The target was a DUF4410 domain-containing protein from Betaproteobacteria.

Target sequence: MFVAAAVFLTGCASVYVDTATKEVADADIKRPAIPLAATLVFDFQTNGAPNARATQLLKDQVTAQVQKTGIFEIAKGEAAGKAALLTITLNNVLITKDAAQQGFVTGLTFGLAGSAVTDGYICTVTYVPANGSSTVVATAKHAIHTTLGNASAPANAVKSASIEEGVRTMMRQIVANALRDLSTNPQLK

Starting minibinder sequence: MTSEEIFEILKKRLNEDFKDVPEEKRKAVMPFIKLNFDLMKAGDEPLTEVQYNYLKERFRQFLKKLN

In silico complex, binder last:
């Protein structure tokens, strides 16, 4: 009766996107009158080291997100070498009690409770003006929780259809938050 | 090397590092490591130590959470 159903469910993973980091309303983005010309460099990292597969998978989405904000004009070709530099670094780390207690993930407090394995994400957006003005930086944080079998859904998280969809949702939200915060910095010129 | 061959090496390495864990538990967790491996591996190069240590820690965390 229910024993067979429980056996089938115990081998499944469920992926949840944390809700502490919200979608960004377009109205919250402060746009310059003339978009800032910048060369875009995106780097997805795992434990602080480049992850070429994830970078390749997500680069088009990140590029489109940057373009959609209207803050930057992405410089290409010969112009790229003369433009400002916009870097977006996304670092994925596991959030564990041991890592948090030893300070390796200080500032990442998402979802340490319950039956989930939690991936933390730190997005750092850095704008280096071409004219030698001060570098402008913004950061945002996010999390993805994974449960096995029939474990209870984590609090403050929304179930995703797949791990890839969860990662794409997390990326949309974290990059938008970092870019929104960057846009409101009065030094961004 | 193919991604399949690299994953078999990963499997062997994890099974050896967690040999004190019952085989049935290791088998239950391994498919979820495959999902992350597929997102990480784009080419034919062996896993770096950083990549392996991430997957190893993820394997350990899932073993702790197994119902």
């Amino acid at each position: 009766m229910f024993v067979a159903a429980a056996v089938f469910l115990t081998g499944c993973a469920s992926v949840y996107v944390d809700t502490a980091t919200k979608e960004v309303a377009d109205a919250d983005i402060k746009r310059p009158a003339i978009p800032l010309a910048a060369t875009l460099v995106f780097d997805f990292q795992t434990n602080g080291a480049p992850n070429a597969r994830a970078t390749q998978l997500l680069k088009d989405q990140v590029t489109a997100q940057v373009q959609k904000t209207g803050i930057f004009e992405i410089a290409k070709g010969e112009a790229a070498g003369k433009a400002a530099l916009l870097t977006i670094t996304l670092n994925n780390v596991l959030i564990t009690k041991d890592a948090a207690q030893q300070g390796f993930v200080t500032g990442l407090t998402f979802g340490l409770a319950g039956s989930a394995v939690t991936d933390g994400y730190i997005c750092t957006v850095t704008y280096v003006p071409a004219n030698g003005s001060s570098t402008v930086v913004a950061t945002a944080k996010h999390a993805i929780h994974t449960t096995l079998g029939n474990a209870s859904a984590p609090a403050n998280a929304v179930k995703s259809a797949s791990i890839e969809e969860g990662v794409r949702t997390m990326m949309r939200q974290i990059v938008a938050n970092a870019l929104r915060d960057l846009s409101t910095n009065p030094q961004l010129k | 090397m193919t991604s399949e061959e690299i994953f078999e090496i990963l499997k062997k390495r994890l099974n050896e590092d967690f040999k004190d864990v019952p085989e049935e538990k290791r088998k239950a967790v391994m498919p979820f490591i495959k999902l992350n491996f597929d997102l990480m591996k784009a080419g034919d190069e062996p896993l770096t130590e950083v990549q392996y240590n991430y997957l190893k820690e993820r394997f350990r965390q899932f073993l702790k959470k197994l119902n």

Every structure and outcome described here was computed, so all statements about binding are predictions rather than measurements.

## Step 1: Positions 39 and 65

The first step changed the binder's L to E at position 39 and K to D at position 65, and predicted binding was reduced. In the starting design, L39 in helix 2 lay against target L57 and I163, while K65 in helix 3 touched target S115 and hydrogen-bonded to the backbone of G114. The variant had no reliable placement on the target. A carboxylate would suit the hydrophobic site of L39 poorly, although either mutation could have been responsible. The starting design remained the incumbent, the best design so far and the basis for the next step.

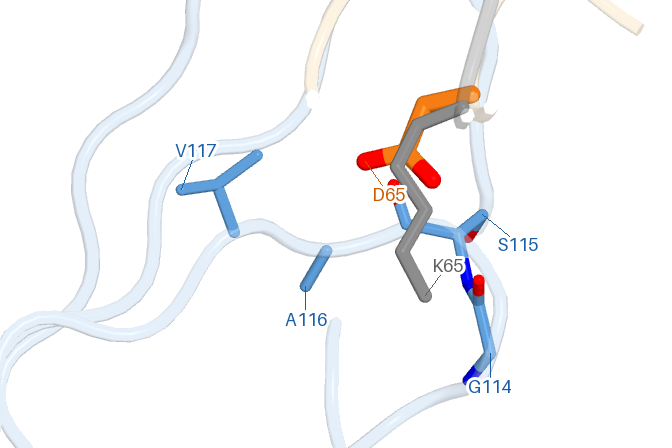
K to D at binder position 65 near target G114, S115, A116 and V117, with the old side chain gray, the new one orange and target residues blue. Each close-up shows one of several predicted models, with close polar atoms joined by dashes; only those that persist from model to model count as bonds in the text.

## Step 2: Position 54

Changing Y to L at position 54, in helix 3, gave a poorer predicted binder. The tyrosine had rested on target T46, N92 and L94 and formed hydrogen bonds with N92 and D119. Leucine offers neither its reach nor its hydroxyl group, which may explain why the complex could no longer be modelled with confidence.

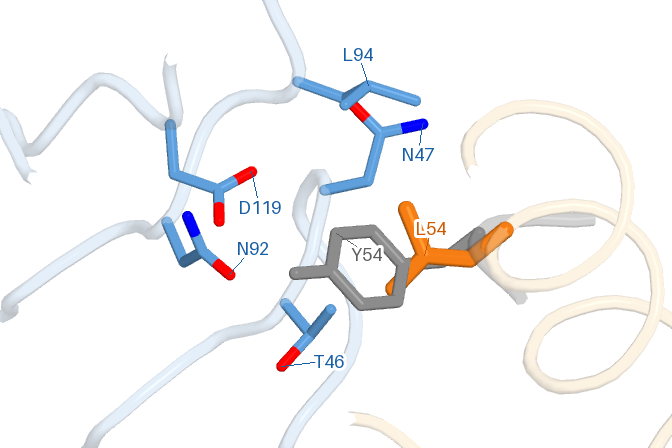
Y to L at binder position 54, with target T46, N47, N92, L94 and D119.

## Step 3: Positions 58 and 62

The calculation disfavored the combination of R to M at position 58 and F to I at position 62, both in helix 3. R58 had formed a salt bridge with target D119 and a hydrogen bond with T146, and F62 had covered target V117, T146 and L148. No dependable binding arrangement emerged for the variant. Removing the charge and shrinking the hydrophobic side chain were both plausible causes.

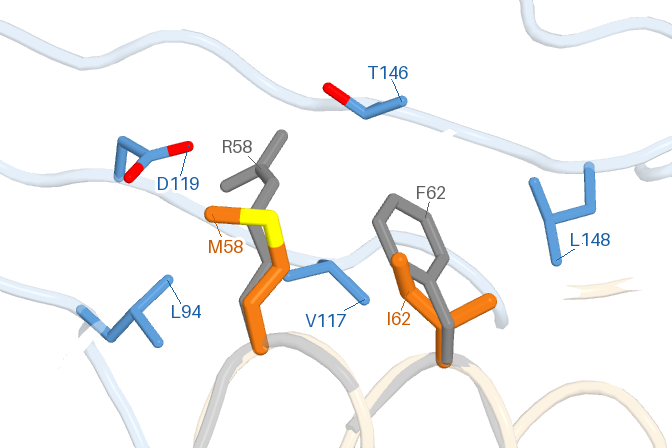
R to M at binder position 58 and F to I at position 62, laid onto the earlier design's pose, with target L94, V117, D119, T146 and L148.

## Step 4: Positions 41 and 42

With K to R at position 41 and A to E at position 42, predicted binding was essentially unchanged, and the incumbent was retained. At the end of binder helix 2, K41 had only grazed target R53, and arginine likewise grazed N51 and R53. In the adjoining loop, E42 leaned on target R53 as alanine had, forming no salt bridge despite the complementary charges.

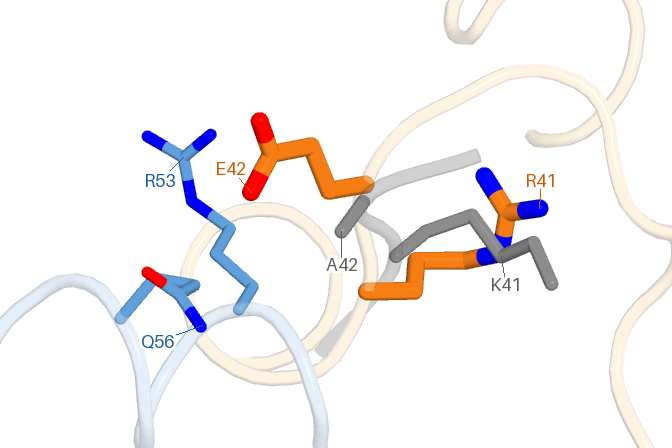
A to E at binder position 42 and K to R at position 41, with target R53 and Q56.

## Step 5: Position 38

Mutation of D to G at position 38 reduced predicted binding and left the binder's placement uncertain. D38 had made no persistent contact with the target, so lost contacts did not explain the result. Glycine makes a backbone more flexible and may have unsettled helix 2 next to the interface residue L39.

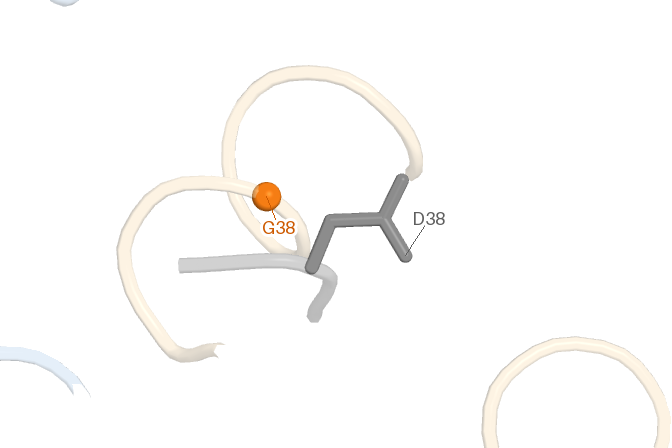
D to G at binder position 38, with no target residue close enough to be drawn.

## Step 6: Positions 36 and 41

Pairing N to H at position 36 with K to R at position 41 produced a poorer predicted binder. These helix 2 residues had only brushed target I163 and R53, respectively, yet the variant could not be confidently positioned. Since R41 had been tolerated in step 4, albeit with a different partner, the bulkier histidine was the likelier cause.

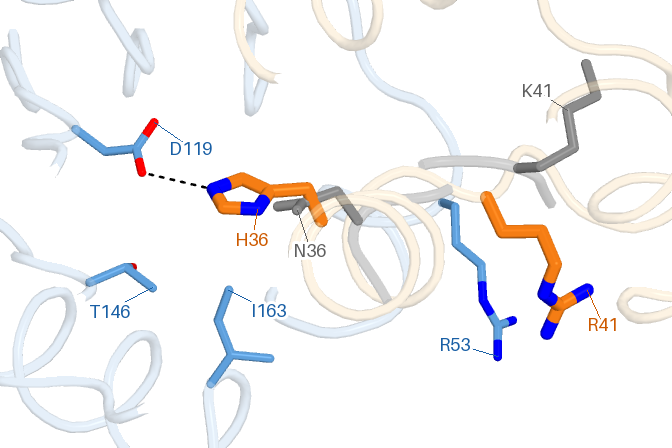
N to H at binder position 36 and K to R at position 41, with target R53, D119, T146 and I163.

## Step 7: Position 57

Replacing E with F at position 57 was disfavored by the calculation. The glutamate, in helix 3, had lain against target L94. A phenyl ring might seem a natural partner for leucine, but no convincing complex was obtained, suggesting that this position needed something other than hydrophobic bulk.

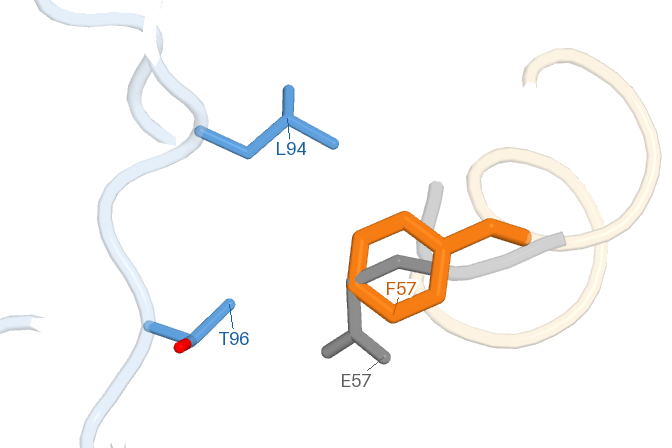
E to F at binder position 57, with target L94 and T96.

## Step 8: Positions 28 and 39

Two mutations in helix 2, A to K at position 28 and L to F at position 39, improved predicted binding, and the variant became the incumbent. Neither residue at position 28 made steady contact with the target. Whereas L39 had met target L57 and I163, F39 met A54, L57 and V167. The larger ring plausibly filled this hydrophobic surface between target helices more fully, although a contribution from K28 could not be excluded.

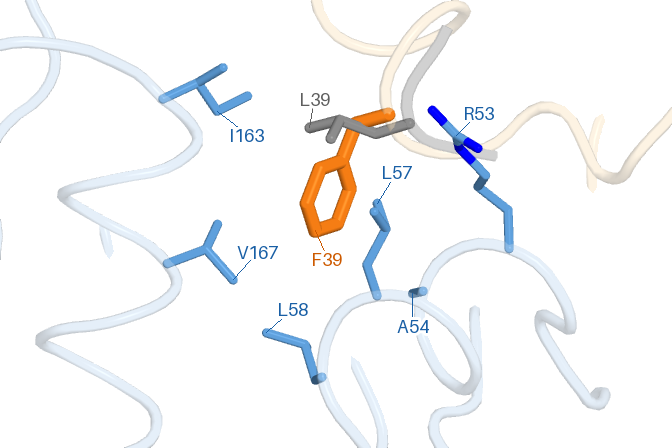
L to F at binder position 39, with target R53, A54, L57, L58, I163 and V167.

## Step 9: Position 41

Changing K to F at position 41 gave a far better predicted binder, which was carried forward. The lysine had made only glancing contact with target R53, while the phenylalanine settled against T46 on a target strand. Nearby, binder L35 gained contact with target I163, M40 with F44, and F39 with E164, though F39 lost A54. The ring appeared to seat helix 2 more effectively than the flexible, positively charged side chains tried here.

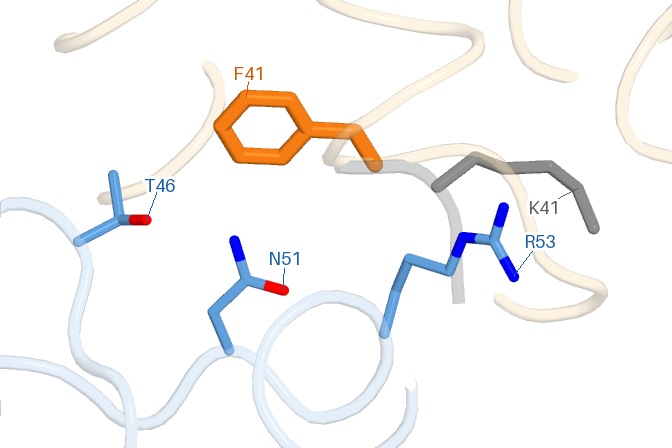
K to F at binder position 41, with target T46, N51 and R53.

## Step 10: Positions 54 and 57

Predicted binding fell sharply with Y to W at position 54 and E to L at position 57. Tryptophan kept the tyrosine's packing against target T46, N47, N92 and L94 and added V93, but the hydrogen bonds to N92 and D119 disappeared. Binder L57 touched target L94, as glutamate had. Elsewhere, binder V50 lost target N47 and A49, while M40 gained A54. Together with step 2, this suggested that the tyrosine hydroxyl mattered, though the mutation at position 57 may have shared the cost.

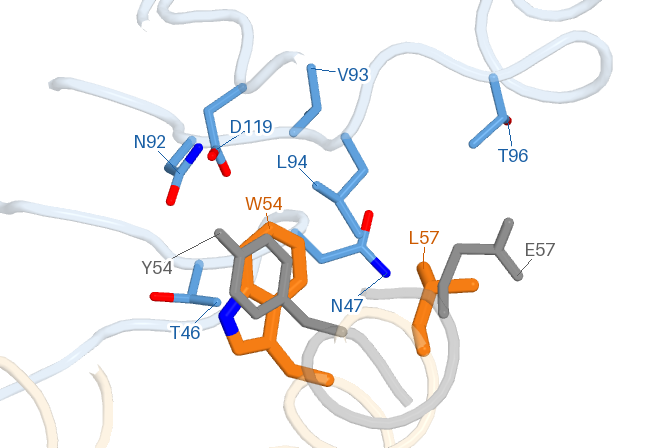
Y to W at binder position 54 and E to L at position 57, with target T46, N47, N92, V93, L94, T96 and D119.

## Step 11: Position 38

The calculation disfavored D to F at position 38. Both residues made only marginal contact with target R53, so the contacts left the result unexplained. As glycine had also fared worse, aspartate may have helped through its charge or through the local structure of helix 2.

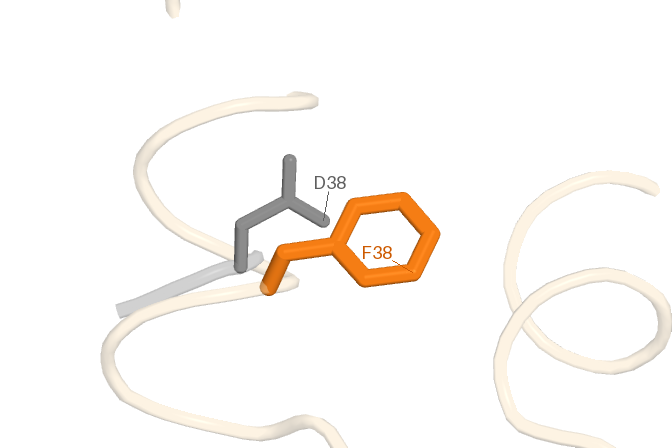
D to F at binder position 38, with no target residue near enough to be shown.

## Step 12: Position 65

Substituting K with G at position 65 left predicted binding about the same, and the incumbent stood. Glycine gave up the hydrogen bond to the backbone of target G114 and the packing on S115 and A116, keeping only a light touch on S115. Binder L35 also lost contact with target I163. The lysine's interactions with this target loop therefore seemed dispensable.

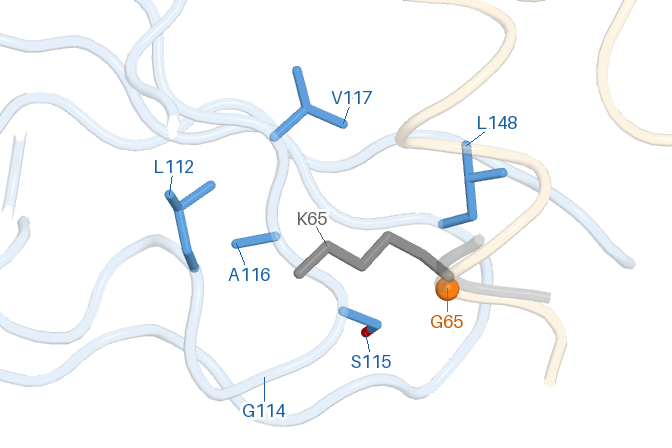
K to G at binder position 65, with target L112, G114, S115, A116, V117 and L148.

## Step 13: Positions 39 and 57

Introducing F to Y at position 39 and E to Y at position 57 yielded a much poorer predicted binder. Y39 preserved the incumbent's packing on target L57, I163, E164 and V167, along with its backbone hydrogen bond to R53. Y57 retained target L94 and added both packing on I95 and a hydrogen bond to its backbone. The contacts did not account for the decline, and this pair alone could not show which tyrosine was costly.

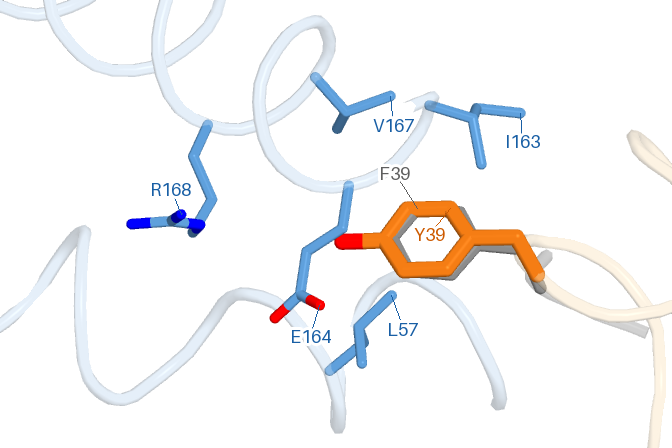
F to Y at binder position 39, with target L57, I163, E164, V167 and R168.

## Step 14: Positions 40 and 58

The calculation favored M to F at position 40 together with R to K at position 58, making this variant the new incumbent. In helix 2, F40 kept methionine's contact with target F44 and its backbone hydrogen bond to N51, and also reached V167. K58 maintained the salt bridge to target D119 and added packing on L94, while the backbone of binder D38 gained a hydrogen bond to target R53. Fuller hydrophobic packing with the charge pair preserved was a reasonable explanation, but neither mutation was tested alone.

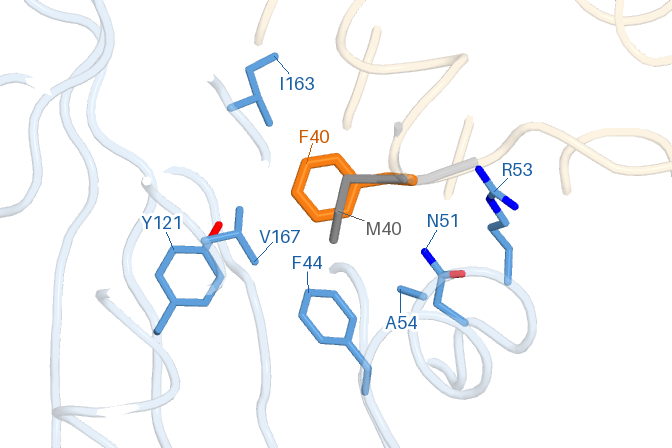
M to F at binder position 40, with target F44, N51, R53, A54, Y121, I163 and V167.

## Step 15: Positions 41 and 62

Combining F to K at position 41 with F to L at position 62 greatly reduced predicted binding. K41 traded the packing on target T46 for a faint contact with R53, and L62 kept target V117 and L148 but lost T146. Binder D38 and F39 lost their backbone hydrogen bonds to target R53, F32 exchanged target L148 for I163, and V50 picked up T46. Reversing the mutation of step 9 probably explained much of the decline, leaving the effect of L62 uncertain.

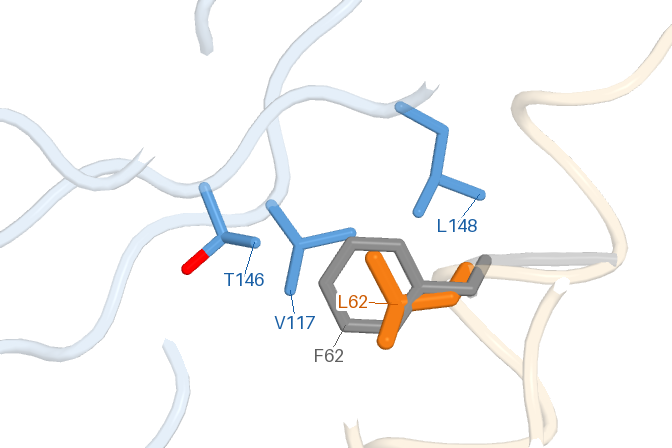
F to L at binder position 62, with target V117, T146 and L148.

## Step 16: Position 57

On its own, E to Y at position 57 was strongly disfavored. Tyrosine retained glutamate's contacts with target L94 and T96 and hydrogen-bonded to the backbone of I95, while binder Y54 lost contact with target N47. These modest changes did not readily explain so large a decline. The result did suggest that Y57 could have accounted for the outcome of step 13 without any penalty from Y39.

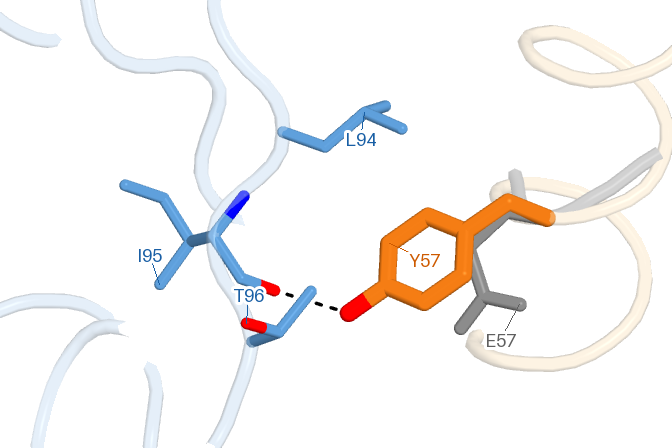
E to Y at binder position 57, with target L94, I95 and T96.

## Step 17: Position 50

Changing V to I at position 50, in helix 3, made no appreciable difference to predicted binding, and the mutation was not kept. Both side chains rested on A49 in a target loop, and the extra carbon found no new partner.

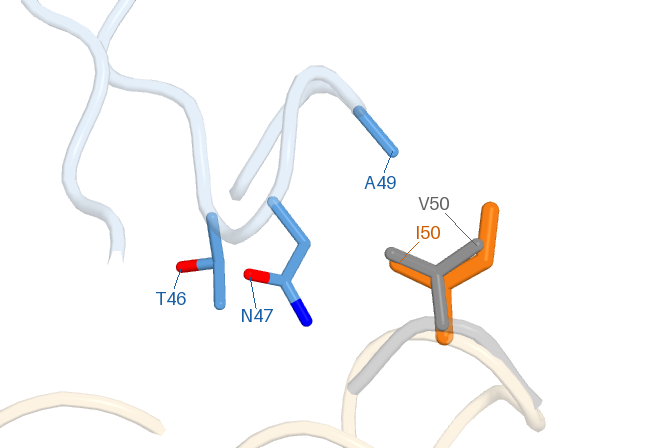
V to I at binder position 50, with target T46, N47 and A49.

## The resulting design and the target's preferences

The best design overall came from step 14. It carried A to K at position 28, L to F at position 39, M to F at position 40, K to F at position 41 and R to K at position 58. It was a far better predicted binder than the starting design, with a confidently modelled interface.

Final sequence: MTSEEIFEILKKRLNEDFKDVPEEKRKKVMPFIKLNFDFFFAGDEPLTEVQYNYLKEKFRQFLKKLN

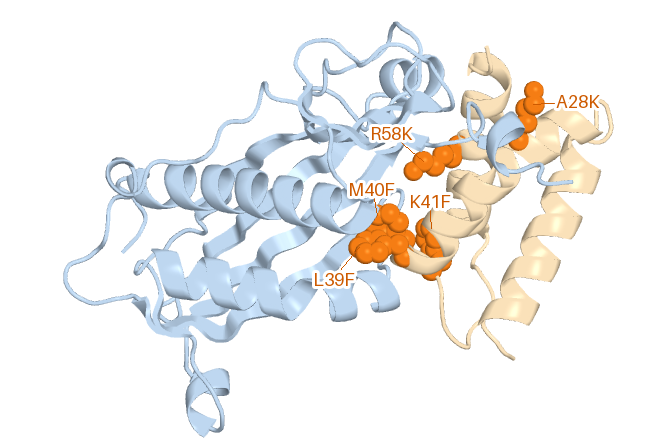
The whole final complex, with the target pale blue, the binder pale orange and the side chains that differ from the start as orange spheres.

On binder helix 2, the predictions favored phenylalanines at positions 39, 40 and 41. F39 faced target L57, I163, E164 and V167, F40 faced F44 and V167, and F41 faced T46, with backbone hydrogen bonds to R53 and N51 alongside. The evidence was clearest for F41, whose benefit was seen in isolation.

On helix 3, they favored a tyrosine at position 54 able to hydrogen-bond to target N92 and D119, a positive charge at position 58 to pair with D119, and glutamate at position 57. Binder F62 and the helix 2 residue F32 covered the target strands around T146 and L148, although neither was varied alone. Positions 42, 50 and 65 tolerated some change.

The predictions argued against aromatic or hydrophobic replacements for E57, against replacing Y54 or D38, and against lysine at position 41. More tentatively, they disfavored an acidic residue at position 39, histidine at position 36 and smaller aliphatic residues at position 62. Added contacts did not by themselves improve predicted binding, and the favored designs combined aromatic packing from helix 2 with the polar interactions of helix 3.